# Recognition of a DUF2695 domain by a nanobody

The target was a DUF2695 domain-containing protein from Pseudomonadota.

Target sequence: MKTALGSRVAFMKTEDRNRKNAWKAQQRQEAQSAFPLSNVLLESLFQSVETRVENEGCDHTYRFTSGWLSDHQLASTPVLDWLAEHGGFCDCEVVANARDHWEQNK

Starting nanobody, numbered sequentially along the chain: QVQLVESGGGLVQAGGSLRLSCAASGSISSDYVAGWYRQAPGKQRDFLAVIRPGGSTRYADSVKGRFTISRDNAKNTAYLQMNSLKVEDTAVYYCAALDISDVPTLYWGQGTQVTVSS

Predicted starting complex, target first:
Amino acid sequence: MKTALGSRVAFMKTEDRNRKNAWKAQQRQEAQSAFPLSNVLLESLFQSVETRVENEGCDHTYRFTSGWLSDHQLASTPVLDWLAEHGGFCDCEVVANARDHWEQNK
Amino acid sequence: QVQLVESGGGLVQAGGSLRLSCAASGSISSDYVAGWYRQAPGKQRDFLAVIRPGGSTRYADSVKGRFTISRDNAKNTAYLQMNSLKVEDTAVYYCAALDISDVPTLYWGQGTQVTVSS
């Protein structure tokens, strides 16, 4: 709904900006509610996987991601499902795509 | 025990369309997340699109509005409809499936070539 507070162009641009900001805030809150781990744990995951991919390369599996989850005794299904939903279908894509989603919404 | 087979690739003129298919064979569950990626020579593999079993989708910005991912759960097949193709879309296209019904298991197809000529 467009606010009918006046016919000034500057007011119309302000209402559009406010609507865009409210939508972005709602999207961020929805994204955060879907995070499968705390921000501290997600940062640790992404940093560990990035380091391993930089040093050893990606074989297009989840070998480093799964190893990190196992080392932390965390269930893999909810984390891998969330990673895949955000473009992380292997260790290098976890770092390239899912991490960006997390960084934008944390 | 699961194999993903991509099909529908080939040569197409810029501005044209192609539809890729990714048929999952073997013992895959109906609870898999399907995705499409592409890789041009000398470049890293790029994410394109993902679809969940329930039909929700996400797209890379570079293809949003031009590409549409869909699935037919009865056939265990995912599709990528590619419209308004550009020369820059030339690549090998790979499908991926993450089966999350039990122990999460990731599968990749062997790829199908798409070549867009000007």

Every effect described here rests on a computed assessment of a predicted complex, and neither structures nor outcomes were measured.

## CDR1 and CDR2 at the target surface

G35S, in the binder's CDR1, was predicted to destabilize the complex severely. G35 had only grazed the target's F89, and with serine there no reliable binding arrangement emerged. Glycine has no side chain, so even a small polar addition may have crowded this spot. The starting design remained the current lead.

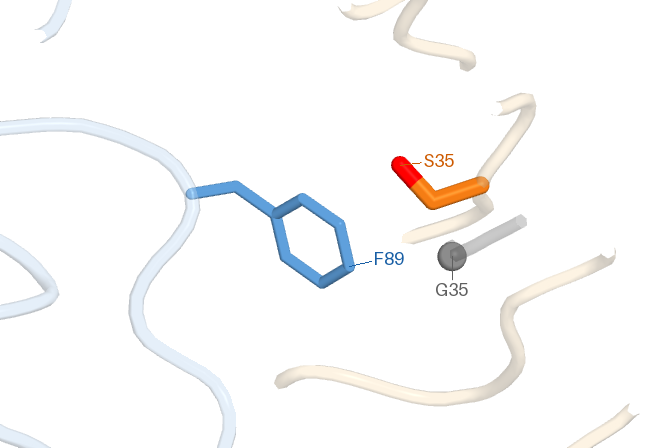
G35S near target F89, with the old residue in gray, the new side chain in orange and the target in blue. Here and below, any dashes link polar atoms that lie close in one sampled model; the discussion ignores those that don't recur across predictions.

With R52A in CDR2, predicted affinity fell sharply. The binder's arginine had formed salt bridges with D81 and E85, on a target helix, and had rested against E85. Alanine offered neither charge nor reach, which probably explains why the variant could not be placed with confidence.

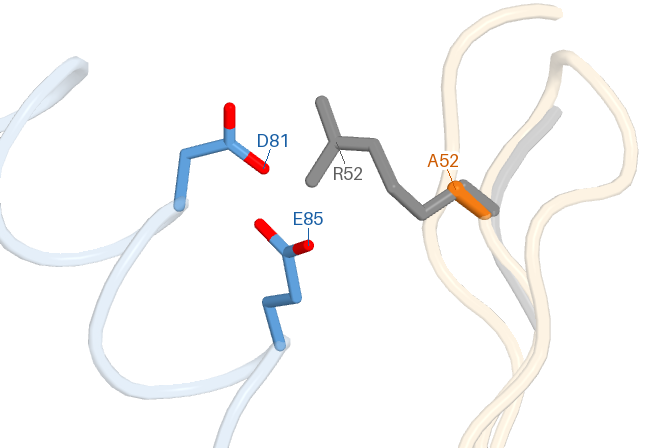
R52A, overlaid on the earlier design's pose, with target D81 and E85.

R58P, also in CDR2, brought a large decrease in predicted affinity. R58 had lain against the target's H86 and hydrogen-bonded to its backbone. Proline cannot donate such a bond and also constrains the binder's own backbone, and either could have left the variant without a dependable pose.

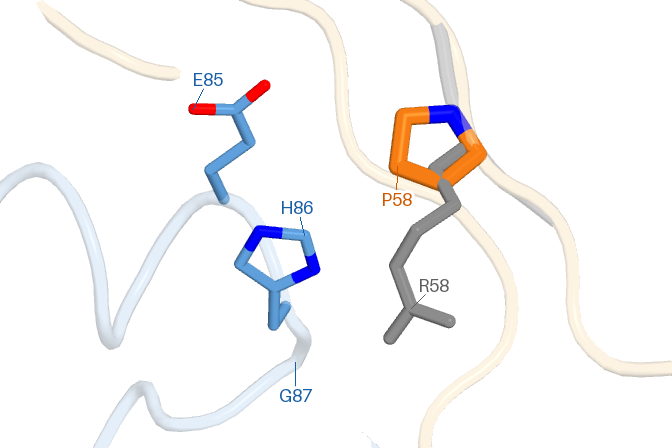
R58P, overlaid on the earlier design's pose, with target E85, H86 and G87.

## CDR3 against Y62 and L80

The CDR3 substitution P104L was predicted to destabilize the complex strongly. The binder's proline had nestled against T77 and L80 of the target helix, whereas the leucine variant had no well-defined placement. Leucine is also nonpolar, so the loss may have come from its different shape or from freeing a loop that proline had held.

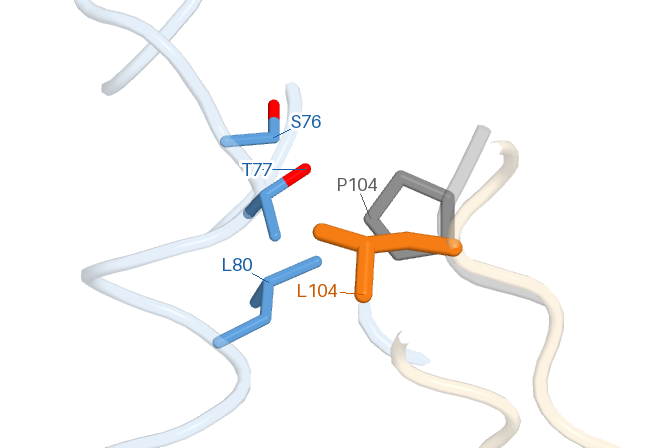
P104L beside target S76, T77 and L80.

L106W left predicted affinity essentially unchanged. L106, in CDR3, had packed against the target's aromatic loop residues Y62 and F89. Tryptophan kept these partners, reached A84 and hydrogen-bonded to Y62, but the nanobody sat in a different pose. The added contacts came with a rearrangement and gave no net benefit, so the substitution was not kept.

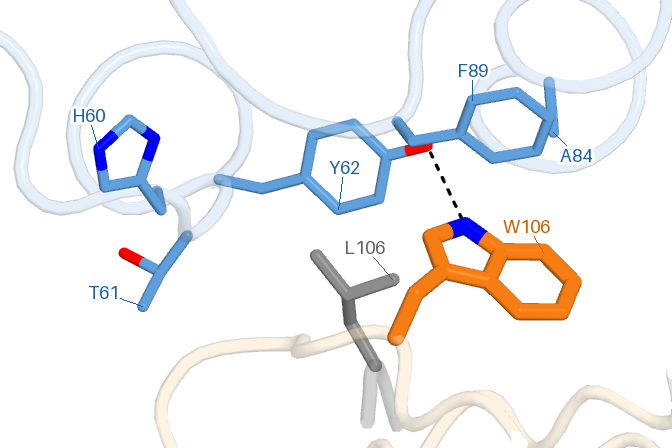
L106W among target H60, T61, Y62, A84 and F89.

Predicted affinity dropped steeply with L98F. This CDR3 leucine had made hydrophobic contact with the target's Y62 and L80, and phenylalanine yielded no trustworthy model of the complex. A flat, rigid ring may have been unable to settle into the space that leucine filled.

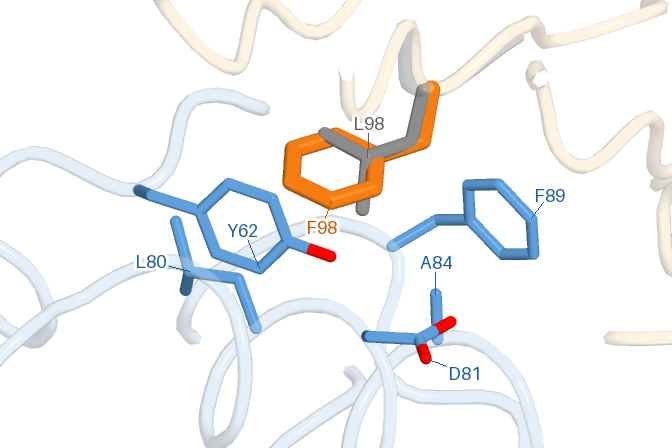
L98F, overlaid on the earlier design's pose, with target Y62, L80, D81, A84 and F89.

L98I was predicted to destabilize the complex greatly. Isoleucine matches leucine in size and nonpolar character, yet the packing on target Y62 and L80 gave way to an uncertain pose. Because isoleucine branches closer to the backbone, the result suggested that this site selected for shape as well as hydrophobicity.

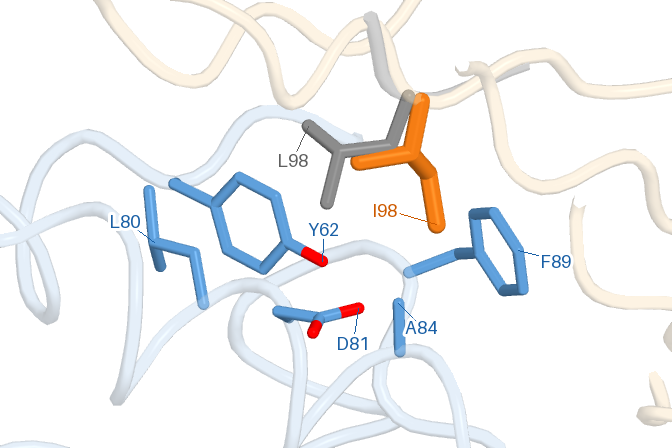
L98I, overlaid on the earlier design's pose, with target Y62, L80, D81, A84 and F89.

For P104A, the decrease in predicted affinity was large. Alanine removed the ring that had met target T77 and L80, and the variant found no settled position. With both a larger and a smaller nonpolar residue faring badly, proline's particular shape or backbone restraint seemed to be what mattered.

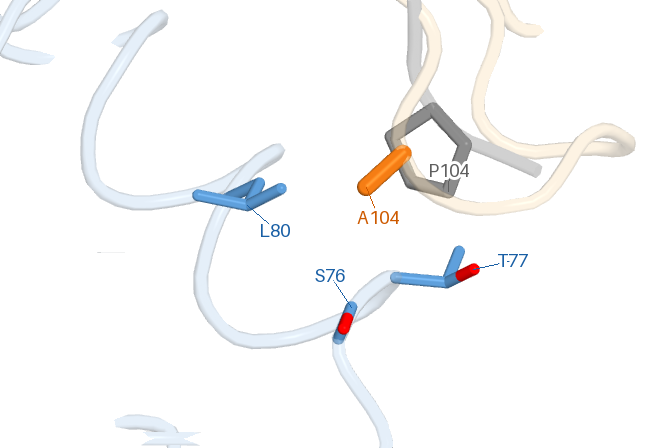
P104A beside target S76, T77 and L80.

## Around the helix from L80 to H86

R58N was predicted to destabilize the complex markedly. Asparagine can donate hydrogen bonds, but it is neutral and much shorter than the arginine that had reached the backbone of target H86. No convincing pose resulted, which suggested that polarity alone was insufficient.

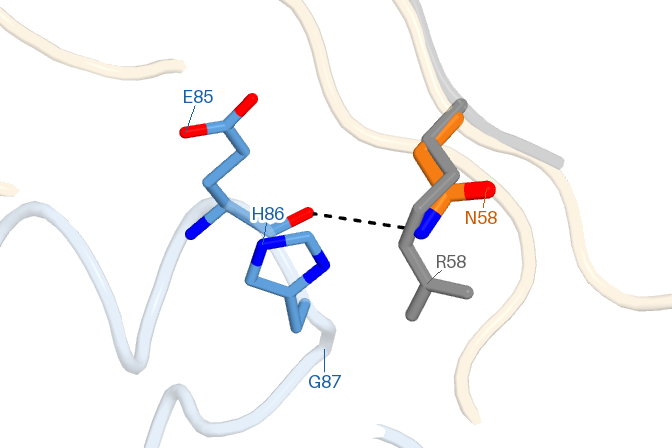
R58N near target E85, H86 and G87.

L98W lowered predicted affinity substantially. The largest side chain replaced the leucine lying against target Y62 and L80, and the binder's placement became uncertain. Together with the phenylalanine and isoleucine variants, this pointed to a close fit with little tolerance for extra bulk or altered branching.

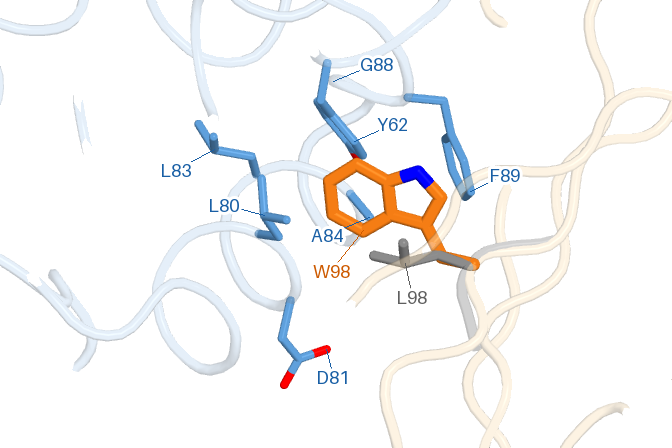
L98W, overlaid on the earlier design's pose, with target Y62, L80, D81, L83, A84, G88 and F89.

A large decrease in predicted affinity accompanied R58L. Leucine might have imitated arginine's nonpolar stem against target H86, but its side chain could not form the hydrogen bond, and no credible arrangement was found. Every replacement at binder position 58 had given up both length and positive charge, so their contributions could not be separated.

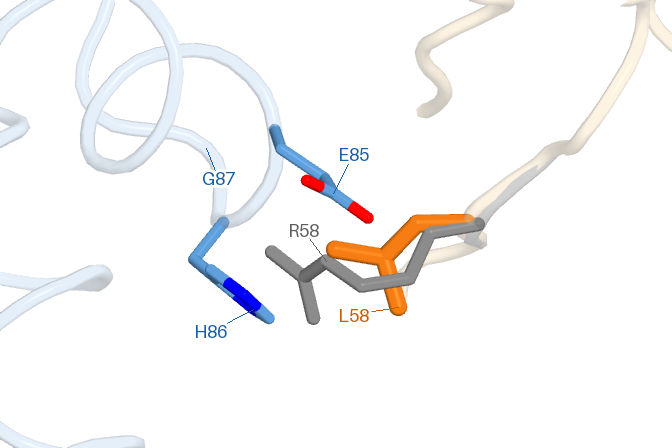
R58L, overlaid on the earlier design's pose, with target E85, H86 and G87.

R52Y was predicted to destabilize the complex heavily. Tyrosine supplied bulk and a hydroxyl, but no charge to sustain the salt bridges with target D81 and E85. Like the alanine variant, it had no reliable pose, which implicated the missing charge more than the missing volume.

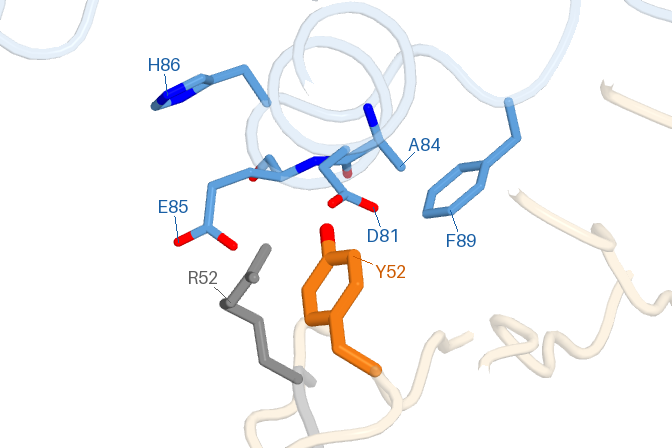
R52Y with target D81, A84, E85, H86 and F89.

## CDR3 along T77 and the Y62 loop

With I100L in CDR3, predicted affinity increased. The binder's isoleucine had packed against target D81, and leucine kept that contact while also touching T77, a helical turn away. Branching farther from the backbone apparently let a side chain of the same size cover more of the helix. This variant became the current lead.

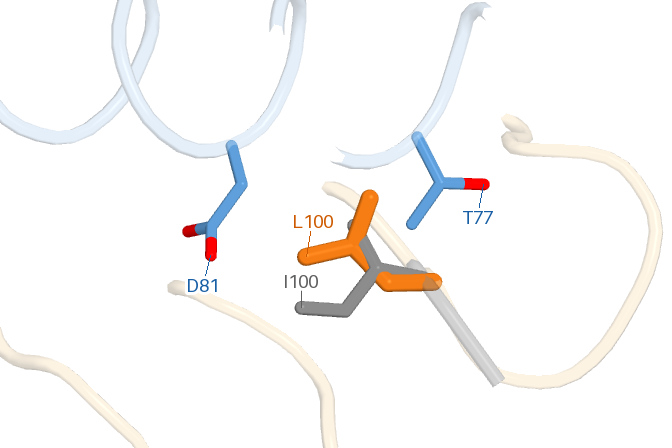
I100L against target T77 and D81.

P104N, made on the new lead, was predicted to destabilize the complex considerably. A polar amide replaced the ring that had rested on target T77 and L80, and the pose was no longer well determined. Asparagine often suits turns, but like leucine and alanine it presumably could not reproduce proline's fit and rigidity.

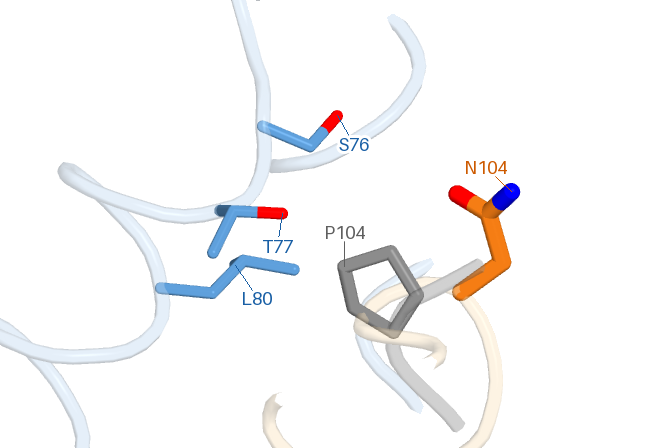
P104N, overlaid on the earlier design's pose, with target S76, T77 and L80.

L106V was predicted to stabilize the complex. Valine preserved leucine's contacts with target Y62 and F89 and added T61. Elsewhere in the binder, L98 gained contact with F89, while P104 lost contact with T77. The compact side chain may have let CDR3 settle more snugly against the target's loops, an advantage that tryptophan's bulk had not provided. The current lead now carried I100L+L106V.

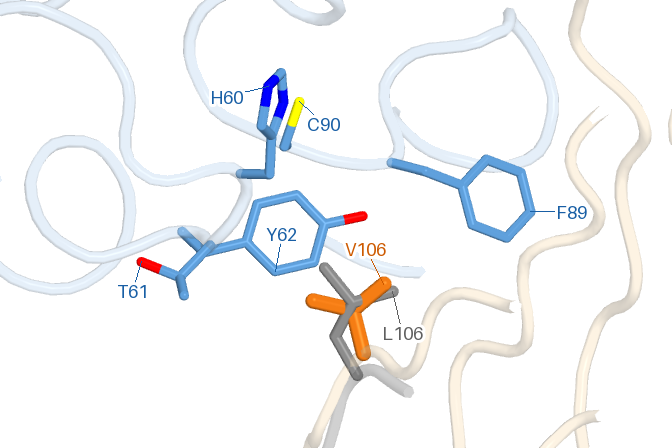
L106V among target H60, T61, Y62, F89 and C90.

Predicted affinity decreased sharply with L100Y. Tyrosine retained the packing on target T77 and D81 and even hydrogen-bonded to both the side chain and backbone of D81, but the binder's L98 lost its contact with F89. The ring may have nudged CDR3 out of its best fit, although the contacts did not fully explain so large a loss. Leucine was retained.

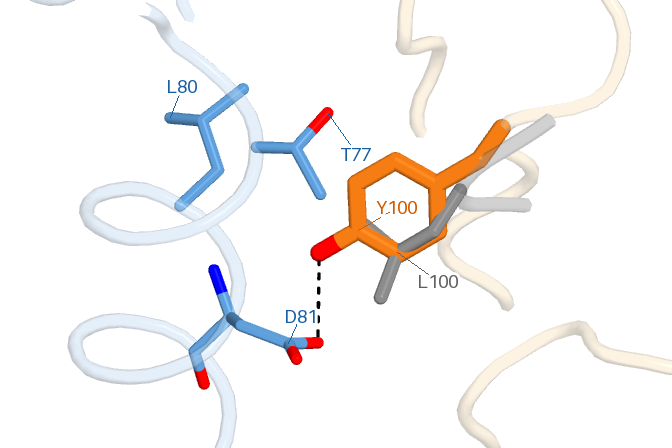
L100Y beside target T77, L80 and D81.

## The acidic pair D81 and E85

R52K raised predicted affinity. Lysine maintained the salt bridges with target D81 and E85, as well as the packing against E85. The contacts therefore did not reveal why it improved on arginine, though its slimmer tip may have fitted the carboxylates better. It did support the inference that positive charge was the key requirement here, and R52K joined the current lead.

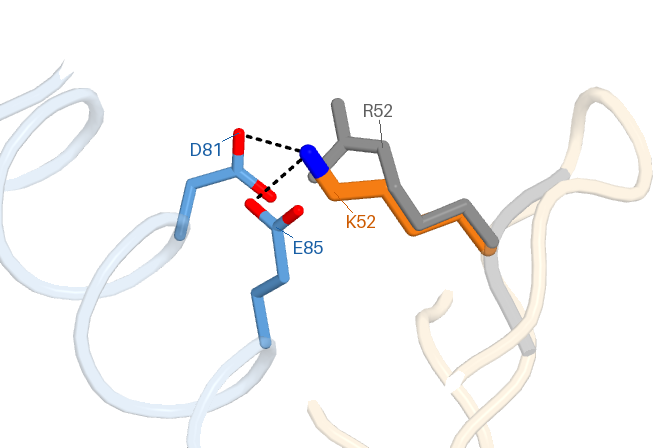
R52K facing target D81 and E85.

K52D was predicted to destabilize the complex drastically. A short, negative side chain replaced the lysine that had paired with target D81 and E85, and no dependable pose remained. Lost attraction, probably compounded by repulsion, would account for this. The current lead kept its lysine.

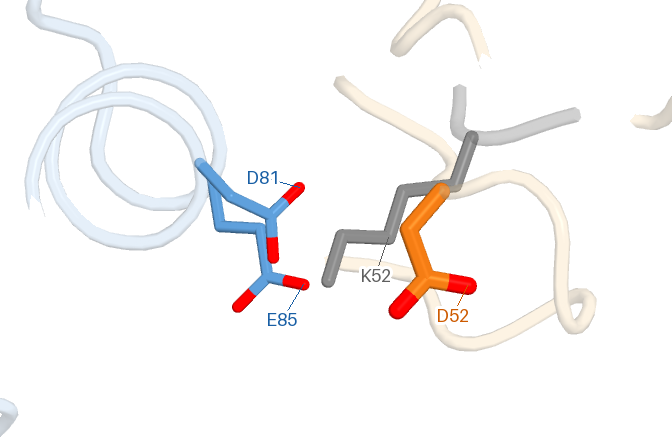
K52D facing target D81 and E85.

## The interface as a whole

The best design was R52K+I100L+L106V. Its predicted affinity was far higher than that of the starting nanobody, and its interface was modelled with confidence.

Final sequence: QVQLVESGGGLVQAGGSLRLSCAASGSISSDYVAGWYRQAPGKQRDFLAVIKPGGSTRYADSVKGRFTISRDNAKNTAYLQMNSLKVEDTAVYYCAALDLSDVPTVYWGQGTQVTVSS

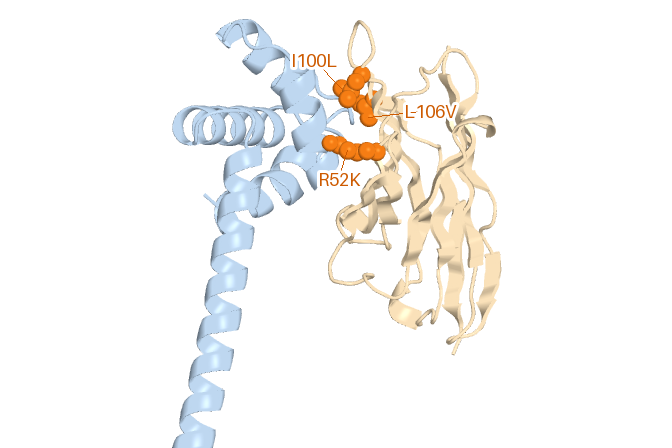
The whole final complex, with the target in pale blue, the binder in pale orange and the side chains that differ from the start as orange spheres.

The target's F89 was the hub of the modelled interface, surrounded by the binder's V33, Y37, V50, A96, L98, V106 and W108. The framework residues Y37 and W108 also hydrogen-bonded to the target's loop backbone, Y37 at G87 and F89, and W108 at H60. Of these binder positions, only 98 and 106 were varied, so the importance of the others was inferred from contacts alone.

Facing the target's acidic D81 and E85, the predictions favored long, positively charged side chains. Lysine was preferred to arginine at binder position 52, and neutral or acidic replacements fared poorly. Position 58 favored arginine, which in the final design packed on H86, formed a salt bridge with E85 and hydrogen-bonded to the E85 backbone.

Across the target's Y62, T77, L80 and F89, the predictions favored precisely shaped nonpolar residues in CDR3: leucine at 98 and 100, proline at 104 and valine at 106. They also favored keeping glycine at binder position 35, beside F89. They argued against removing either positive charge, replacing the proline, changing the branching at 98, or placing aromatic rings at 98 or 100. Extra hydrogen bonds from bulky side chains brought no predicted gain, and the improvements all came from conservative substitutions that kept the chemistry and adjusted the shape.